The surface that the binder covered on its target, an archaeal coenzyme Q-binding protein COQ10 START domain-containing protein, was a helical stretch and the loops beside it. Greasy side chains made up much of this patch, with charged ones along its border. The binder, a 64-residue miniprotein, lay against it with its first two helices.

Target sequence: MPTIERALTIAAPPDRVWSLASDLEREPEFWKGSKAVRTLGVQGPYVEREVTLAFQGRLQRERVLLEPPRRIRHELVEGPMRGSKTVELVPSEGGTEVRVVWDIRLRGLLKLGARMVSRHVGEGTQNALERIRDAAEGRPPSV

Starting binder sequence: DPRLEFAAAVFFTAFSFALADHEGDPDEFFERMLAEFAEDLGATEEQVEFIRREYRERRRRASR

Folding the sequences together gives this model.
Amino acid sequence: MPTIERALTIAAPPDRVWSLASDLEREPEFWKGSKAVRTLGVQGPYVEREVTLAFQGRLQRERVLLEPPRRIRHELVEGPMRGSKTVELVPSEGGTEVRVVWDIRLRGLLKLGARMVSRHVGEGTQNALERIRDAAEGRPPSV
Amino acid sequence: DPRLEFAAAVFFTAFSFALADHEGDPDEFFERMLAEFAEDLGATEEQVEFIRREYRERRRRASR
């Protein structure tokens, strides 16, 4: 499965973007593939959590490493996906570039449709970045 | 036919995953993904038509 990467420049300071991107409890607001999130524990910079996916209500376990002020690494440890999702903030002339990289393997029947799924993970990532941008730039959230 | 049912299971699993973040018309999205499925995985006309029939039935159930 190929690496999936999307990036977007947000016209806001890195600290503002960080406060939105790293707020794991607000993930369902920006990432519509995540229906609900539940923190299971916190150990130093690591957050153990369970994500209820919009995909059939399936549960995805992950361990999130927060590396303030610019990097968030999701380790996808159990569920439909295995691997990683990394969010990185880079200060830039236009404000803040946010880059998301998925390095994942799919499980079960999803694996057999991996090309289609990969394409739509990219689209979902673009949509999430646009929602984060809108919030960071002070626009009302779209529905 | 088990082979048609398996192809549909693969498609609808991927479709269900992708639909979660789709904000447009689900019927239009379904047709786009079905075209991708046919092109990417070499789905036969029989498989495509079976999947369309299954989609119509699912839509009918959902509209009640």
């Amino acid at each position: 499965m190929p690496t999936i990467e999307r990036a977007l420049t947000i016209a806001a300071p890195p600290d503002r973007v960080w406060s939105l991107a790293s707020d794991l409890e607000r993930e369902p607001e920006f990432w519509k593939g995540s229906k609900a999130v539940r923190t299971l524990g916190v150990q130093g910079p690591y957050v153990e959590r369970e994500v209820t996916l919009a995909f059939q209500g399936r549960l995805q376990r992950e361990r999130v490493l927060l590396e303030p002020p610019r990097r968030i690494r999701h380790e996808l440890v159990e569920g439909p996906m295995r691997g990683s999702k990394t969010v990185e903030l880079v200060p830039s002339e236009g404000g803040t570039e946010v880059r998301v990289v998925w390095d994942i393997r799919l499980r079960g029947l999803l694996k057999l449709g991996a090309r289609m799924v990969s394409r739509h993970v990219g689209e979902g990532t673009q949509n999430a970045l646009e929602r984060i941008r809108d919030a960071a730039e002070g626009r009302p959230p779209s529905v | 036919d088990p082979r048609l049912e398996f192809a549909a299971a693969v498609f609808f699993t991927a479709f269900s995953f992708a639909l979660a973040d789709h904000e447009g018309d689900p019927d239009e999205f379904f047709e786009r993904m079905l075209a991708e499925f046919a092109e990417d995985l070499g789905a036969t006309e029989e498989q495509v038509e079976f999947i369309r029939r299954e989609y119509r039935e699912r839509r009918r159930r959902a509209s009640r």

All structures and effects described here came from computational prediction, and none was confirmed by experiment. Each step made one or more replacements in the current lead, the best binder so far, and was judged against it.

The first step was T13F. In the binder's first helix, T13 sat against the target's F55, L109 and L110. The replacement was expected to reduce affinity sharply, and the variant could not be placed on the target with confidence. Although an aromatic ring suits greasy neighbors chemically, the space among these probably had room only for something nearer the size of threonine.

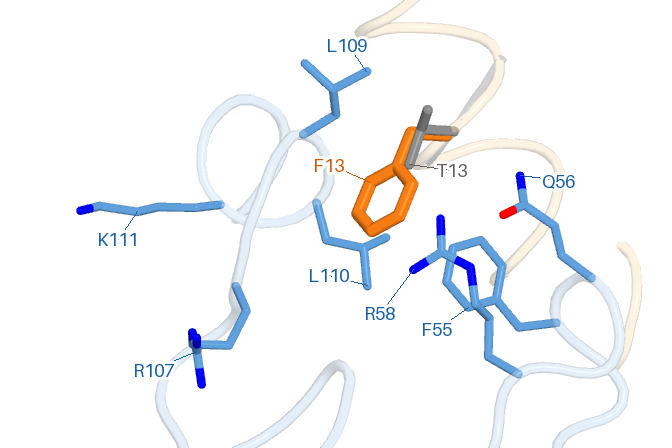
T13F laid onto the earlier design's pose near the target's F55, L109 and L110, with the old side chain in gray, the new one in orange and target residues in blue. Each close-up shows one of several predicted models, with close polar atoms joined by dashes; the discussion ignores those that don't recur across predictions.

Step 2 combined F17Y+F29Y. The binder's F17 nestled among the target's F55, M81, L110, V117 and V121, while F29, in the second helix, leaned on the target's H120. A large loss of affinity was expected, and no reliable pose emerged. Tyrosine adds a hydroxyl, which is costly to bury without a hydrogen-bond partner. That made the greasy pocket around position 17 a plausible source of trouble, though the paired replacements could not be judged separately.

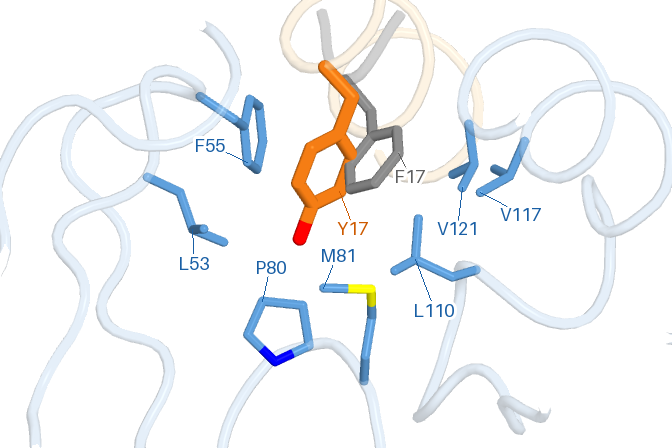
F17Y, with target residues including F55, M81, L110, V117 and V121.

Next came A14Y+E36R. The binder's A14 only grazed the target's L110, G113, M116 and V117, whereas E36 formed a salt bridge with the target's R119 and a hydrogen bond with its H120. Together the replacements were expected to reduce affinity greatly, leaving the binder's position uncertain. Tyrosine may have been too bulky for the gap at 14, and arginine at 36 would have traded attraction to R119 for repulsion. Either could have been enough.

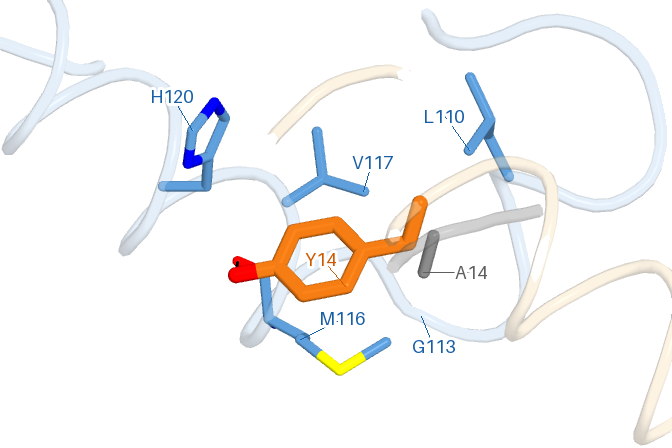
A14Y, with the target's L110, G113, M116, V117 and H120.

Step 4, F17M, changed only the ring that sat in the target's pocket between F55, M81, L110, V117 and V121. Affinity was expected to fall steeply, and again there was no trustworthy complex to inspect. Methionine is hydrophobic too, so greasiness alone was apparently insufficient. The pocket seemed to need the flat, rigid shape of phenylalanine.

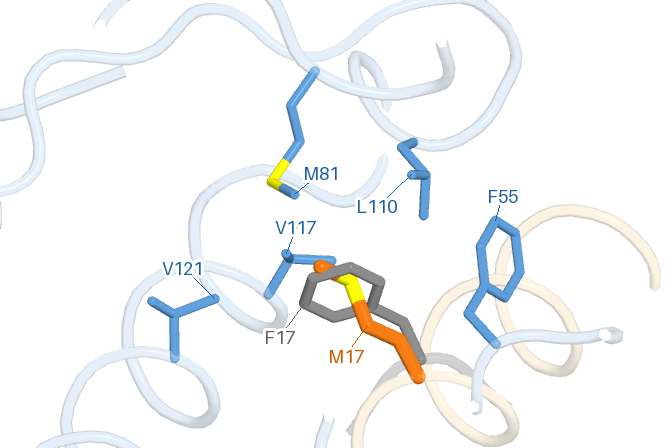
F17M, with the target's F55, M81, L110, V117 and V121.

In step 5, R32Q replaced a second-helix arginine that formed a salt bridge with the target's E123. Expected affinity stayed about the same, and the current lead was kept. Glutamine lost the bridge and merely brushed the target's H120. Charge pairs at the edge of an interface often contribute little because water competes for both partners, which may have been the case here.

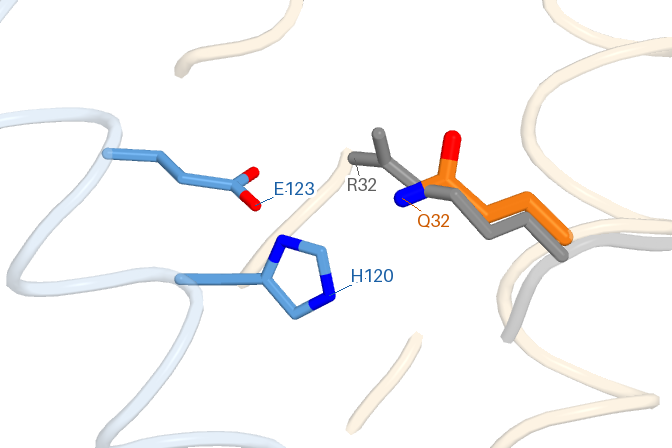
R32Q, with the target's H120 and E123.

Step 6 made F6R+A9L early in the first helix, where F6 rested on the target's L109 and L112 and A9 just reached L109. The pair was expected to leave affinity essentially unchanged and was not retained. R6 kept only a faint touch on L112, while L9 settled against L109. A loss at one position may have offset a gain at the other, or neither may have mattered much.

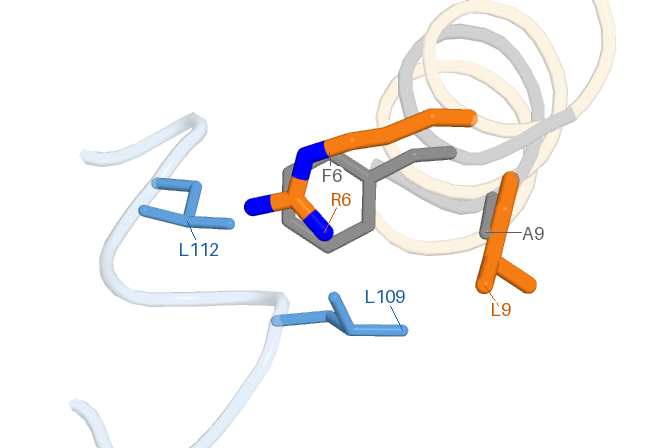
F6R+A9L, with the target's L109 and L112.

D21F followed in step 7. At the far end of the first helix, D21 lay against the target's K32 and formed a salt bridge with its R131. This replacement was expected to enhance affinity, and the variant became the current lead. The new ring lay over the target's G33 and G124. Elsewhere, the binder's E36 gained contact with the target's M116, while the binder's F11 lost it. Glycines have no side chain and leave shallow, open surfaces that a ring can cover, and burying these was probably worth more than the salt bridge.

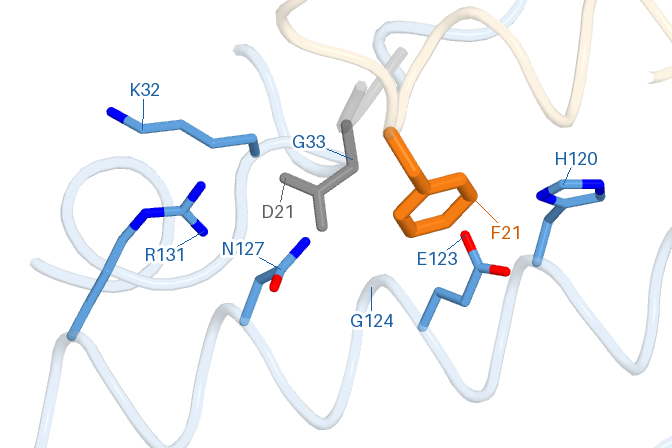
D21F, with target residues including K32, G33, G124 and R131.

Step 8, E46D, shortened an acidic side chain in the binder's third helix that had no lasting contact with the target. No real change in affinity was expected, so the current lead stood. Aspartate made no steady contact either, as would follow from keeping the same charge at a position away from the interface.

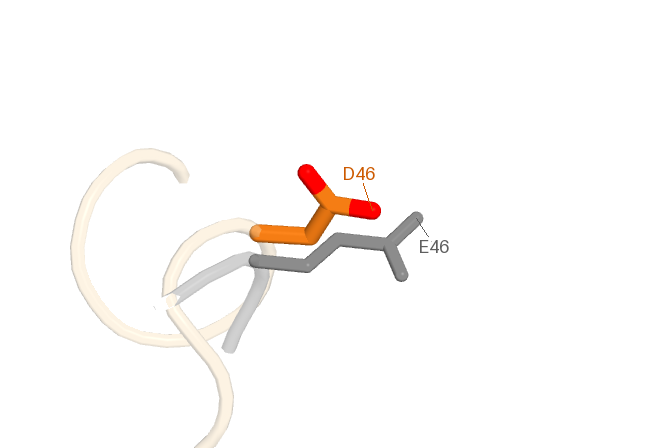
E46D, with no target residue close enough to be drawn.

In step 9, A18Y put a large aromatic residue where a first-helix alanine met the target's H120. The change was expected to reduce affinity severely, and the prediction settled on no dependable arrangement. The alanine's methyl group already reached the target helix, so a tyrosine probably could not fit without disturbing its neighbors.

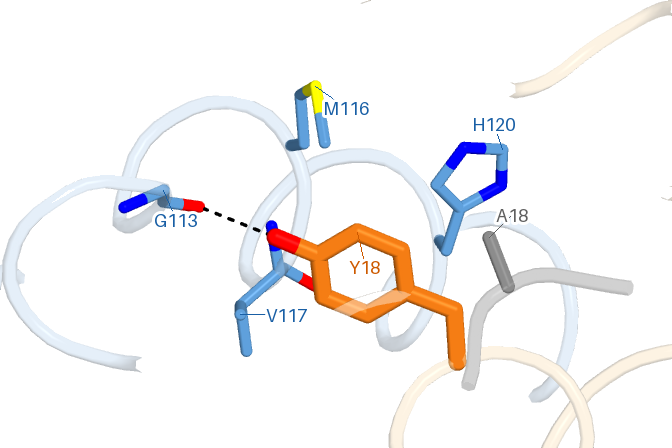
A18Y, with the target's G113, M116, V117 and H120.

Step 10 tried A14L, at an alanine that made only light contact with the target's L110, M116 and V117. It was expected to enhance affinity greatly, and this variant took over as the current lead, with D21F still in place. Leucine fitted against the target's L110, G113 and M116, and the binder's D40 also came into contact with M116. The likely explanation was a hydrophobic hollow beside G113 that alanine had left underfilled. Tyrosine at this position in step 3 may have been too large or too polar, but the accompanying E36R left that question open.

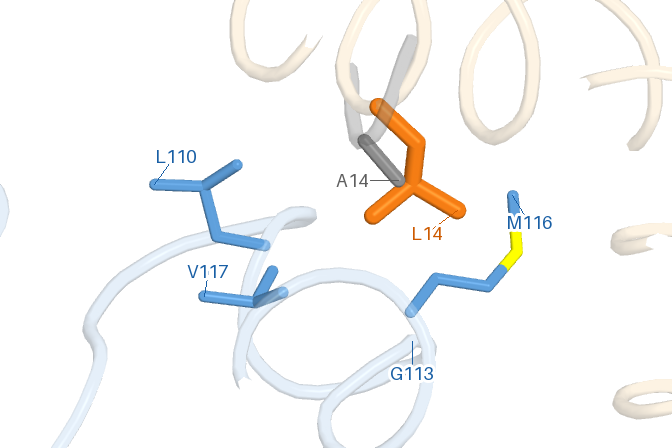
A14L, with the target's L110, G113, M116 and V117.

Step 11 paired D1S+A20P. D1, at the binder's amino terminus, had no steady partner on the target, and A20, near the end of the first helix, touched the target's A54. Expected affinity rose, so both replacements were carried forward in the current lead. S1 stayed clear of the target, P20 kept the contact with A54, and the backbone of the binder's F21 gained a hydrogen bond to the target's N127. Proline restricts the backbone and may have shaped the helix end to favor that bond, although neither replacement was tested alone.

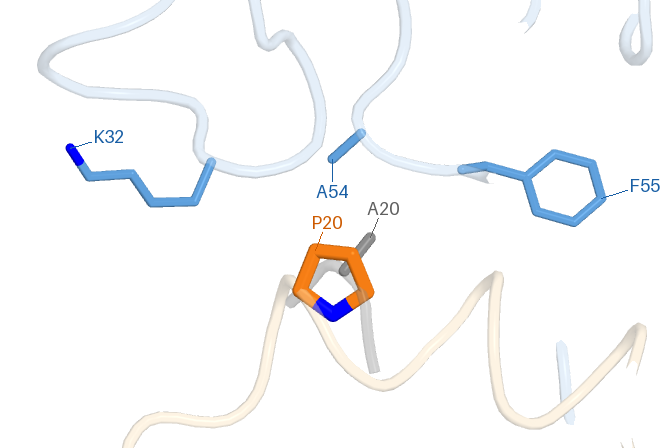
A20P, with the target's K32, A54 and F55.

E23N, in step 12, removed the charge from a binder loop residue that formed a salt bridge with the target's R131. It was expected neither to enhance nor to reduce affinity appreciably, and it was set aside. Asparagine only skimmed the target's R131 and V143. Like the bridge tested in step 5, this peripheral one appeared dispensable.

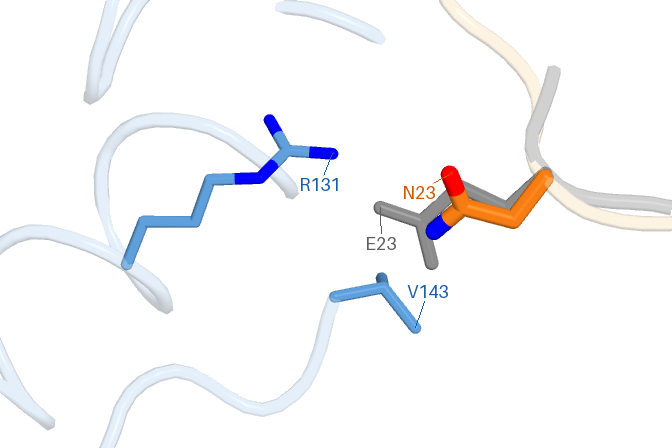
E23N, with the target's R131 and V143.

Step 13 was E39R, a charge reversal at a second-helix position with no stable target contact. A large drop in affinity was expected. The new arginine came close to the target's positively charged R119, and the binder shifted. Its F6 and V10 left the target's L112, and its T13 left F55, while its F17 picked up the target's M81, I104 and L106. Repulsion probably drove the move, suggesting that a residue with no direct contact could still matter through its charge.

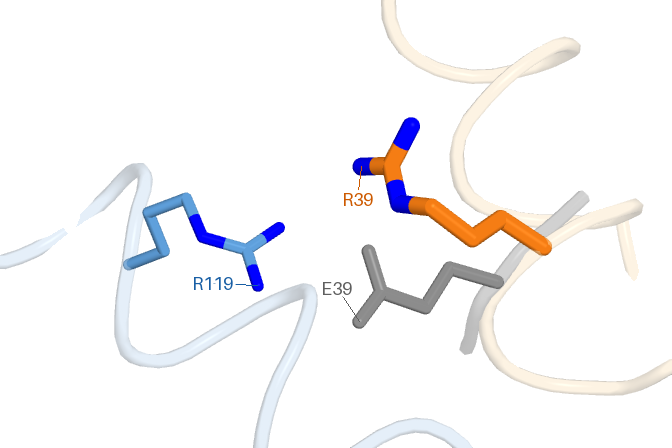
E39R, with the target's R119.

In step 14, M33D replaced a second-helix methionine that lay across the target's M116 and H120. This was expected to reduce affinity by a wide margin. Aspartate still touched both residues and even added a hydrogen bond to H120. However, the binder's F6 and V10 lost the target's L112, and T13 lost L109, while F11 gained the target's M116 and F17 gained M81 and L106. The hydrogen bond probably could not repay the cost of putting a charge against greasy M116 and unsettling the first helix.

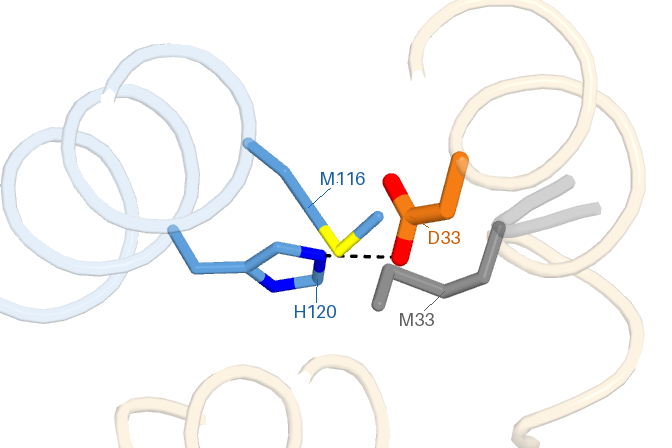
M33D, with the target's M116 and H120.

Step 15 reversed a charge in the third helix with R53E, where the arginine had no persistent contact with the target. Expected affinity hardly moved, and the current lead remained. Glutamate found no partner on the target either. Unlike position 39, this site was presumably too far from the target's charges to matter.

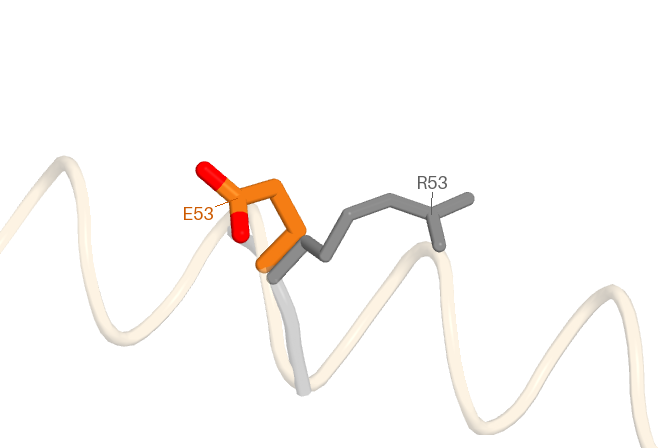
R53E, with no target residue close enough to be drawn.

Step 16 returned to A18Y, now in a binder carrying L14, P20 and F21, with A18 still against the target's H120. Once more, affinity was expected to fall heavily. This time a pose was available, in which tyrosine touched the target's M116, V117 and H120 and hydrogen-bonded to the backbone of V117. The binder's L41 also gained the target's L112, but F17 lost V117 and V121, and F21 lost H120. The tyrosine seemed to win its contacts by displacing these neighboring rings, consistent with the crowding inferred in step 9.

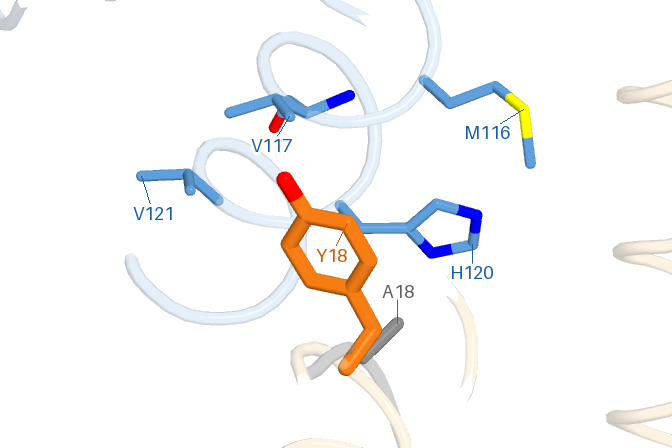
A18Y, with the target's M116, V117, H120 and V121.

The best design overall was the one reached in step 11, carrying D1S+A14L+A20P+D21F. It had a confidently predicted interface and was expected to bind far more tightly than the starting binder.

Final binder sequence: SPRLEFAAAVFFTLFSFALPFHEGDPDEFFERMLAEFAEDLGATEEQVEFIRREYRERRRRASR

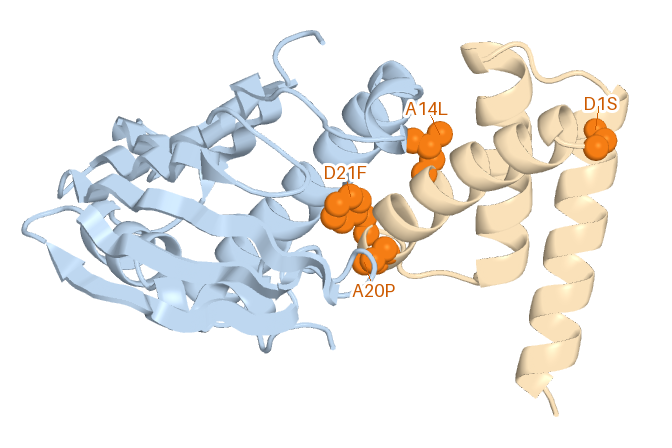
The whole final complex, with the target in pale blue, the binder in pale orange and side chains that differ from the start as orange spheres.

For this target, the predictions favored a closely fitted hydrophobic face on the binder's first helix. They favored phenylalanine at 17, in the pocket formed by the target's F55, L110, V117 and V121, leucine at 14 beside the target's G113, and phenylalanine at 21 over its G33 and G124. Positions 13 and 18 did better with their small threonine and alanine than with aromatic rings. Proline at 20 was compatible with a predicted gain, though it shared that result with S1.

On the second helix, the predictions favored hydrophobic methionine at 33 against the target's M116 and H120, and an acidic edge facing the target's R119, formed by E36, E39 and D40, of which only E39 was tested alone. The salt bridges from binder positions 23 and 32 could each be spared, and the third-helix replacements made little difference. The changes to avoid were extra bulk at 13 or 18, loss of the ring at 17, a negative charge at 33 and a positive charge near the target's R119.